# Minibinder design against bacterial glutaredoxin

Target, a bacterial glutaredoxin: MSVRIMINKPILYTFPGNKYCQILEKYIKERNLDIEIISIYNIYCSNLEKDEVKEIFKKIGTETLPILKFNNKYYSEFNEIERILSKIDN

Starting minibinder: MSELAKIFDMFEKFLEAVIKKENPNEDVKAFVKLAEAQGVSEENKDVKEIMDRLREIRDRPELSPEEVREKAQKILEIARKAKKEAEEAEQ

Here is the predicted structure of the unmutated complex.
Amino acid sequence: MSVRIMINKPILYTFPGNKYCQILEKYIKERNLDIEIISIYNIYCSNLEKDEVKEIFKKIGTETLPILKFNNKYYSEFNEIERILSKIDN
Amino acid sequence: MSELAKIFDMFEKFLEAVIKKENPNEDVKAFVKLAEAQGVSEENKDVKEIMDRLREIRDRPELSPEEVREKAQKILEIARKAKKEAEEAEQ
């Protein structure tokens, strides 16, 4: 009997006007990938979600976007994010 | 929605939140720092004007919360107008 690991929907955290975010958002849209895109300005403006944003930046050691959450891990290196999205795309 | 319209939408939502805050000064400072870190282009005159006005607030820690909210309200009006113009240009 094999067990499949259940994968939560990936999340791409973005910021409007960031050129790397634009590249990934275009790719996701053009390929119709099942990835949630969350602009962190919404998170930033909510008291409930400020602590989540702080924890993300603390774990990564940078405030630079984009950041991908995939399989409960955070990825901040653009080339690595691209490779992961390409694998999701198949 | 165009990327420019997304930028003005972000400004609008941030400023709407700032106007409601009891102590908005640190939020403006943090937002400016974050936006600068992302490399948001200021080639658009309205983006530049909004950022410059936010920087003026950041650079004046002596401003009362009420004064910050008043300045934020004026910036919000600029952002709303610029957002509408950017959305109309998406033809």
């Amino acid at each position: 009997m094999s067990v499949r690991i259940m994968i939560n929907k990936p999340i791409l955290y973005t910021f409007p006007g960031n050129k790397y975010c634009q590249i990934l958002e275009k790719y996701i849209k053009e390929r119709n990938l099942d990835i949630e895109i969350i602009s962190i300005y919404n998170i930033y403006c909510s008291n409930l979600e400020k602590d989540e944003v702080k924890e993300i930046f603390k774990k990564i050691g940078t405030e630079t976007l984009p950041i991908l959450k995939f399989n409960n891990k955070y990825y901040s290196e653009f080339n690595e994010i691209e490779r992961i999205l390409s694998k999701i795309d198949n | 929605m165009s990327e420019l319209a997304k930028i003005f939408d972000m400004f609008e939502k941030f400023l709407e939140a700032v106007i409601k805050k009891e102590n908005p000064n640190e939020d403006v400072k943090a937002f400016v720092k974050l936006a600068e870190a992302q490399g948001v282009s200021e080639e658009n005159k309205d983006v530049k004007e909004i950022m410059d006005r936010l920087r003026e607030i950041r650079d004046r820690p002596e401003l009362s919360p009420e004064e910050v909210r008043e300045k934020a309200q004026k910036i919000l009006e600029i952002a709303r107008k610029a957002k509408k113009e950017a959305e109309e240009a998406e033809q």

All structures and binding effects described here were computed, not measured.

Round 1. In terms of predicted binding, A30Q left the binder on par with the starting design. Binder A30, in helix 2, had rested against target Y44, whereas the longer, polar glutamine found no lasting partner. Binder F14 picked up target Y41, which may have offset the loss. The swap was not kept.

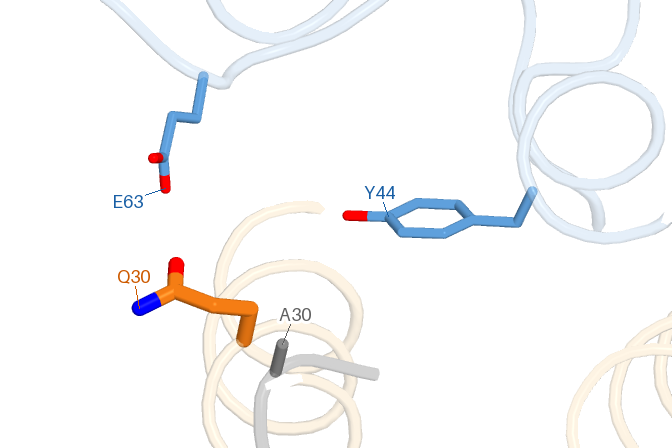
A30Q beside target Y44 and E63, with the old side chain in gray, the new one in orange and target residues in blue. Here and below, any dashes link polar atoms that lie close in one sampled model; the text counts only contacts that most of the models share.

Round 2. The prediction was that M10E greatly weakened binding. Binder M10, in helix 1, had lain against target F15, P16 and Y41. With glutamate there, the binder could not be placed reliably, so there were no new contacts to read. In this sequence, an added negative charge beside a largely nonpolar patch was probably costly. The starting design remained the current lead.

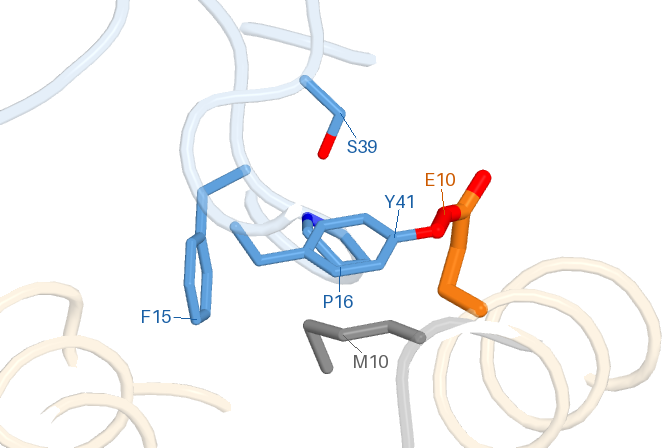
M10E with target F15, P16, S39 and Y41.

Round 3. With E22K, the binder was expected to hold the target much as before. Neither side chain at this binder loop position kept in touch with the target, which probably explains why reversing the charge mattered little. Binder L34 lost its contact with target I40 at no evident cost. The swap was dropped.

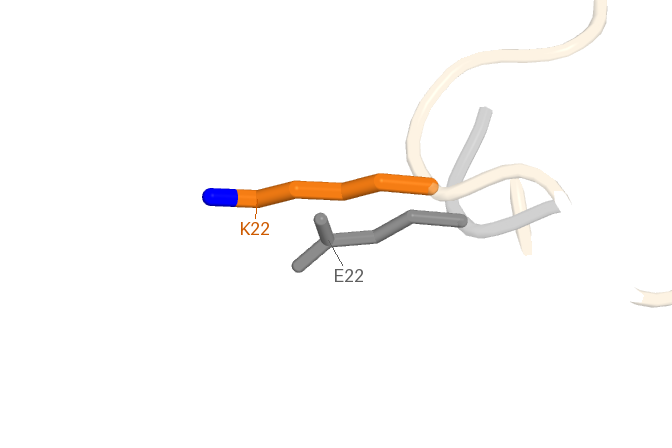
E22K, with no target residue near enough to be drawn.

Round 4. For computed binding, A35F made the binder superior to the current lead. Both alanine and phenylalanine at this helix 2 position met target F15, but the aromatic ring plausibly covered more of that nonpolar side chain than a methyl group could. Elsewhere, binder A37 reached target E63, and binder L34 let go of target I40. The A35F design became the current lead.

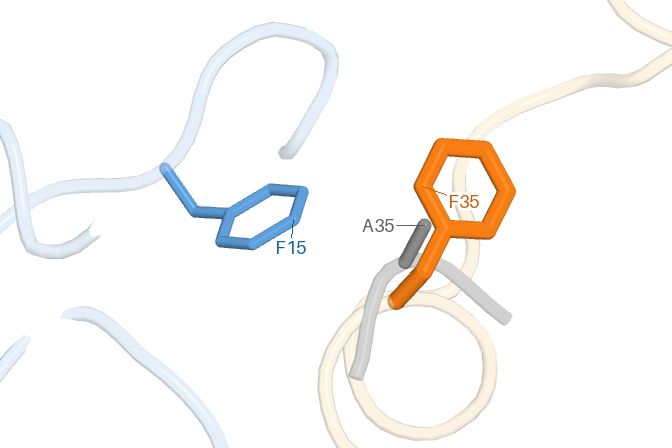
A35F with target F15.

Round 5. The modelling suggested that K21E left binding about the same. In the binder's loop, K21 had leaned on target L48, while the glutamate formed a salt bridge with target K50 instead. Ion pairs open to water often add little, so this may have been an even trade. It was not carried forward.

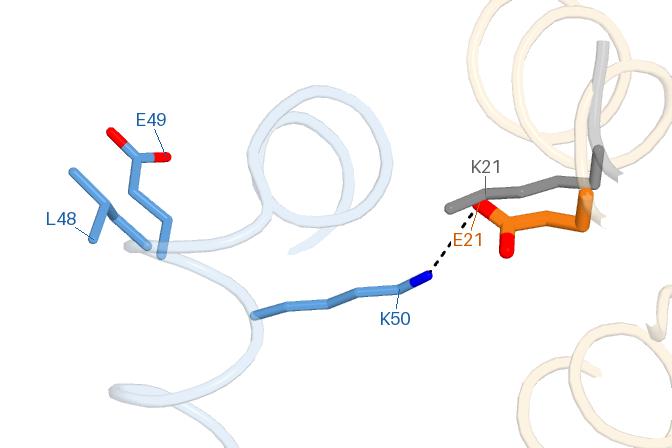
K21E with target L48, E49 and K50.

Round 6. With R53K, the binder was predicted to bind about as avidly as the current lead. The swap preserved a positive charge in helix 3, where neither residue engaged the target in a lasting way. The contact between binder A37 and target E63 disappeared without apparent effect. Arginine was retained.

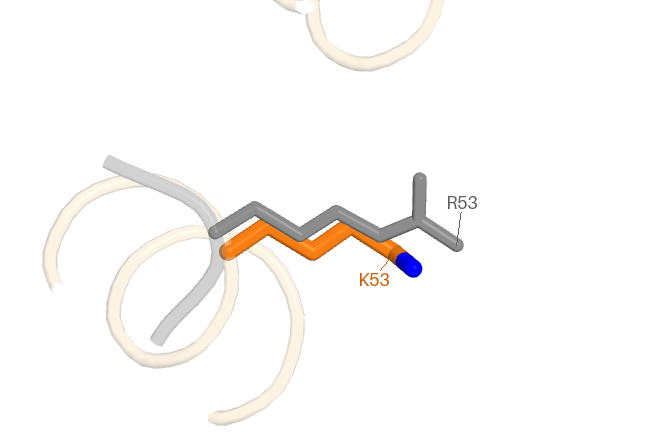
R53K, with no target residue within drawing distance.

Round 7. In modelled affinity, M10E, now alongside F35, made the binder inferior to the current lead. The glutamate stayed against target P16 and Y41 and added a hydrogen bond to target S39, but it lacked methionine's contact with target F15. It also put a second acid next to binder D9. In that setting, the hydrogen bond apparently did not repay the lost packing and extra charge, and the swap was rejected.

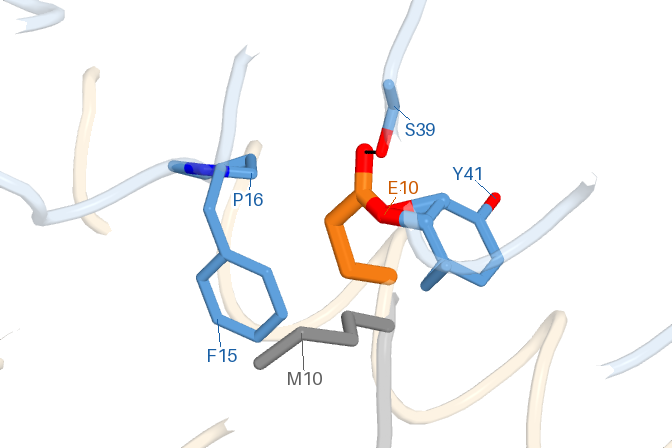
M10E among target F15, P16, S39 and Y41.

Round 8. The estimate for A30Q, repeated on the current lead, was essentially unchanged binding. Once more the alanine's contact with target Y44 vanished, and the glutamine settled on nothing in its place. That small contact therefore seemed dispensable. The binder kept A30.

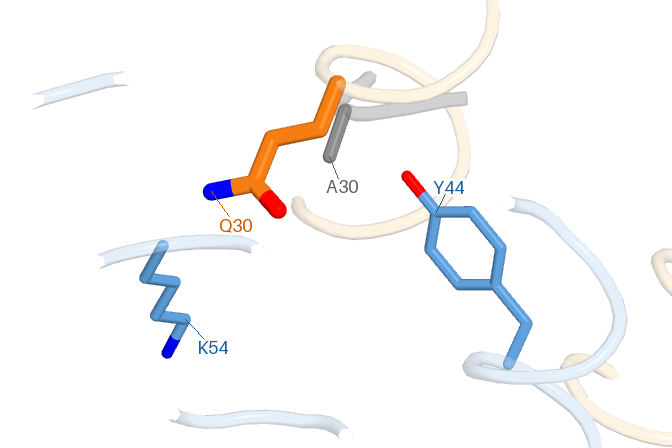
A30Q with target Y44 and K54.

Round 9. With L34V, computed binding stayed roughly where it was. Binder L34, in helix 2, had touched target F15, Y44 and F57; the shorter valine kept both phenylalanines and exchanged Y44 for target E63. Binder F31 gained target Y41, while binder K13, A30 and A37 lost contacts and binder E3 came near the like-charged target E25. Keeping a nonpolar group against the two phenylalanines may have been enough. The swap was not adopted.

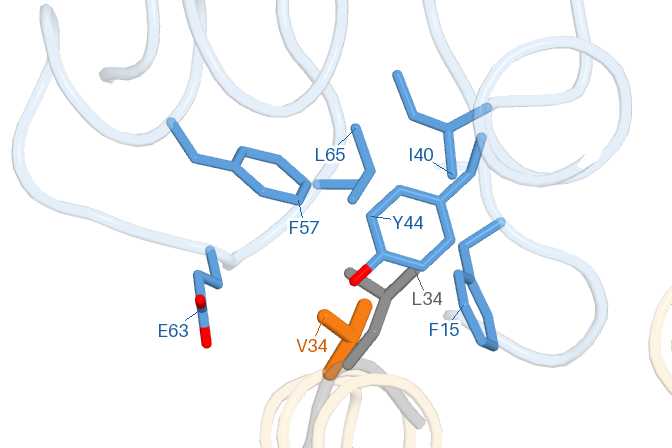
L34V with target F15, I40, Y44, F57, E63 and L65.

Round 10. In terms of predicted binding, Q38Y made the binder far inferior to the current lead. Binder Q38, in helix 2, had fitted against target F15 and L65, with hydrogen bonds to target N18 and to the backbone of target E63 and L65. The tyrosine variant gave no trustworthy bound arrangement. A glutamine amide both donates and accepts hydrogen bonds in little space, and a bulky ring probably could not reproduce that geometry. Glutamine stayed.

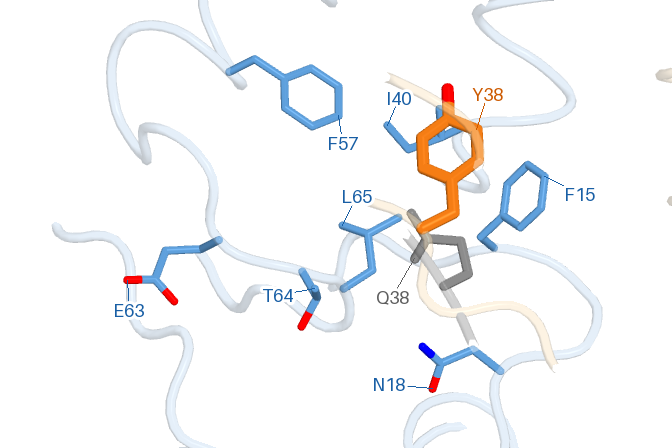
Q38Y with target F15, N18, I40, F57, E63, T64 and L65.

Round 11. The expectation from modelling was that F31V weakened binding. Binder F31, in helix 2, had only grazed target Y44. Valine sat against that residue more fully, while binder A30 lost touch with it. These contacts do not readily explain the decline, though the larger ring may have helped support the binder's own helices. The swap was discarded.

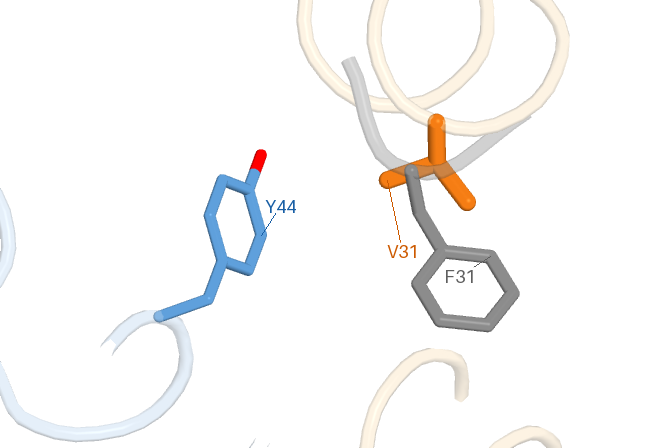
F31V with target Y44.

Round 12. With M10E/A17E, the binder was predicted to bind less avidly. Binder E10 again kept target P16 and Y41, lost target F15 and hydrogen-bonded to target S39. Further along helix 1, E17 lay against target C45, which alanine had only brushed. M10E alone had already set this lead back, so the result showed only that A17E did not rescue it. Neither swap was taken up.

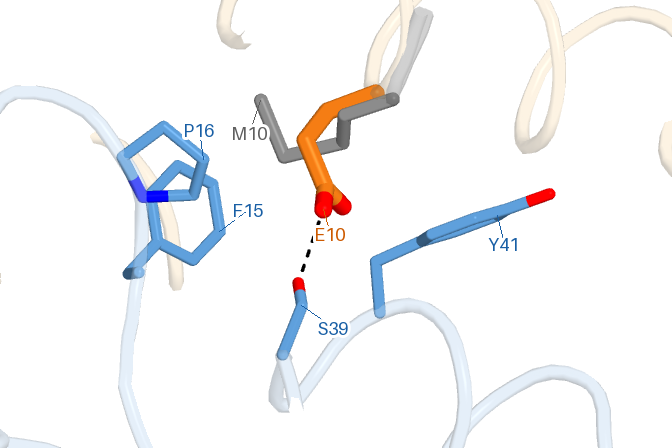
M10E with target F15, P16, S39 and Y41 nearby.

Round 13. For computed affinity, K33T put the binder level with the current lead. Binder K33, in helix 2, had lain along target E63 and formed a salt bridge with it, whereas threonine scarcely reached it. Binder A30 and A37 also lost their contacts with target Y44 and E63, respectively. The salt bridge presumably contributed little overall. The current lead was unchanged.

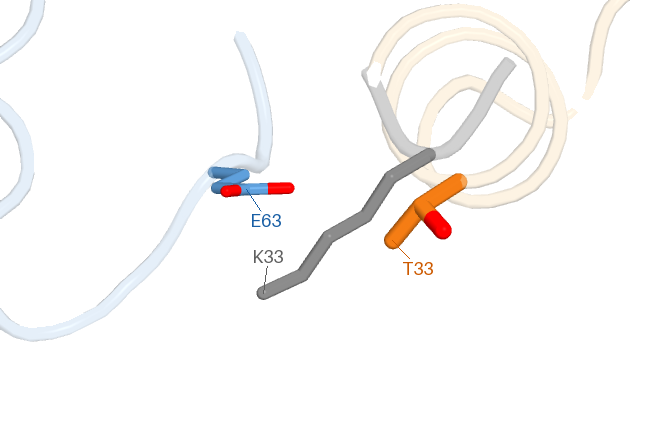
K33T with target E63.

Round 14. The prediction was that F35V/V40Q weakened binding. Binder V35 still met target F15. In the following loop, Q40 kept valine's contacts with target F15 and G17 and added a hydrogen bond to the backbone of target P16. However, binder Q38 lost a hydrogen bond to target N18, binder A30 left target Y44, and binder K6 approached the like-charged target K29. Thinner nonpolar cover over F15 is a plausible cause, but neither swap was tested alone. Both were dropped.

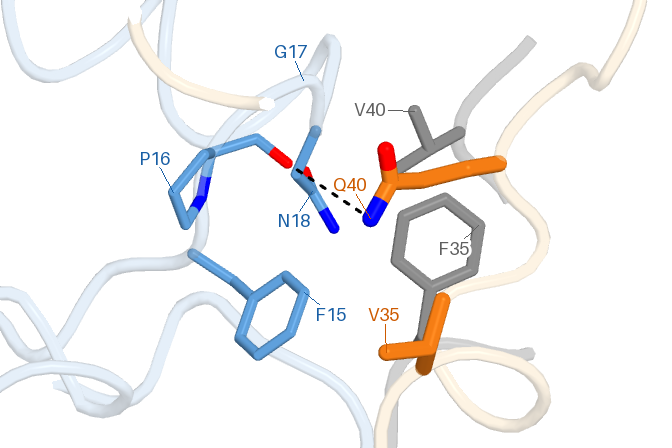
F35V/V40Q with target F15, P16, G17 and N18.

Round 15. With D9T/M10E, the binder was expected to bind more avidly. Binder T9 gave up the aspartate's hydrogen bond to target Y41 and had no stable partner. Binder E10 lost target F15 but nestled against target P16, S39 and Y41, hydrogen-bonding to S39. Binder F11, F14 and D27 gained target Y41, N42 and C45, respectively, while binder K13 and A37 lost contacts. Since M10E alone had hurt the same lead, D9T made the difference in the presence of E10, perhaps by removing repulsion between neighboring acids and letting helix 1 settle. D9T was not tried by itself. The pair was carried into the current lead.

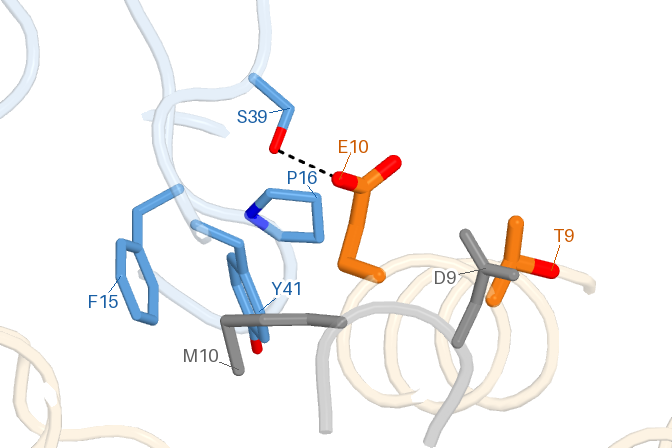
D9T/M10E with target F15, P16, S39 and Y41.

Round 16. In terms of modelled binding, D27A made the binder superior to the current lead. Binder D27, in helix 2, had pressed on target C45, while alanine only skimmed target Y44 and C45. Binder K6 gained a contact with target P16, and binder L34 a backbone hydrogen bond to target E63. Removing the carboxylate may have spared the cost of stripping water from a charge beside uncharged residues. The swap was kept.

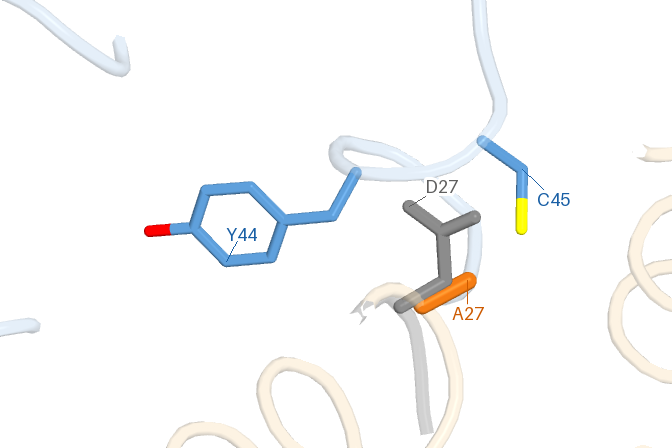
D27A with target Y44 and C45.

The best design overall carried D9T/M10E/D27A/A35F. It was predicted to bind far better than the starting design, and its interface was modelled with confidence.

Its sequence: MSELAKIFTEFEKFLEAVIKKENPNEAVKAFVKLFEAQGVSEENKDVKEIMDRLREIRDRPELSPEEVREKAQKILEIARKAKKEAEEAEQ

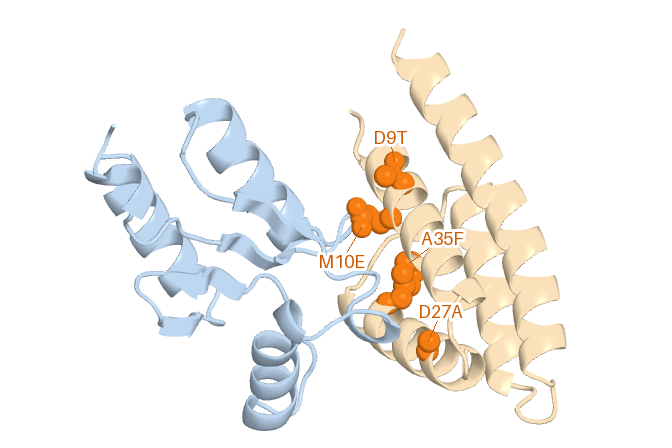
The whole final complex, with the target in pale blue, the binder in pale orange and side chains that differ from the start as orange spheres.

The predictions favored a binder that surrounded target F15 with nonpolar side chains, here binder F31, L34, F35 and V40. Phenylalanine did better than valine at binder position 31 and better than alanine at 35, while 34 accepted leucine or valine. Beside this cluster, position 38 was best left as glutamine, hydrogen-bonded to target N18 and the backbone of target E63.

Along helix 1, binder E3, K6 and I7 covered target P16 and G17, with K6 paired to target E25. Binder F11 met target Y41, and binder F14 met target C45, though none of these five positions was varied. Glutamate at binder position 10, hydrogen-bonded to target S39, was favored only with threonine replacing aspartate at 9. Near target Y44 and C45, alanine was preferred to aspartate at binder position 27.

The predictions argued against adjacent acids at binder positions 9 and 10, tyrosine at 38, valine at 31 and the F35V/V40Q pair. Adding or removing a salt bridge at binder positions 21 and 33, or changing residues away from the target, made little computed difference.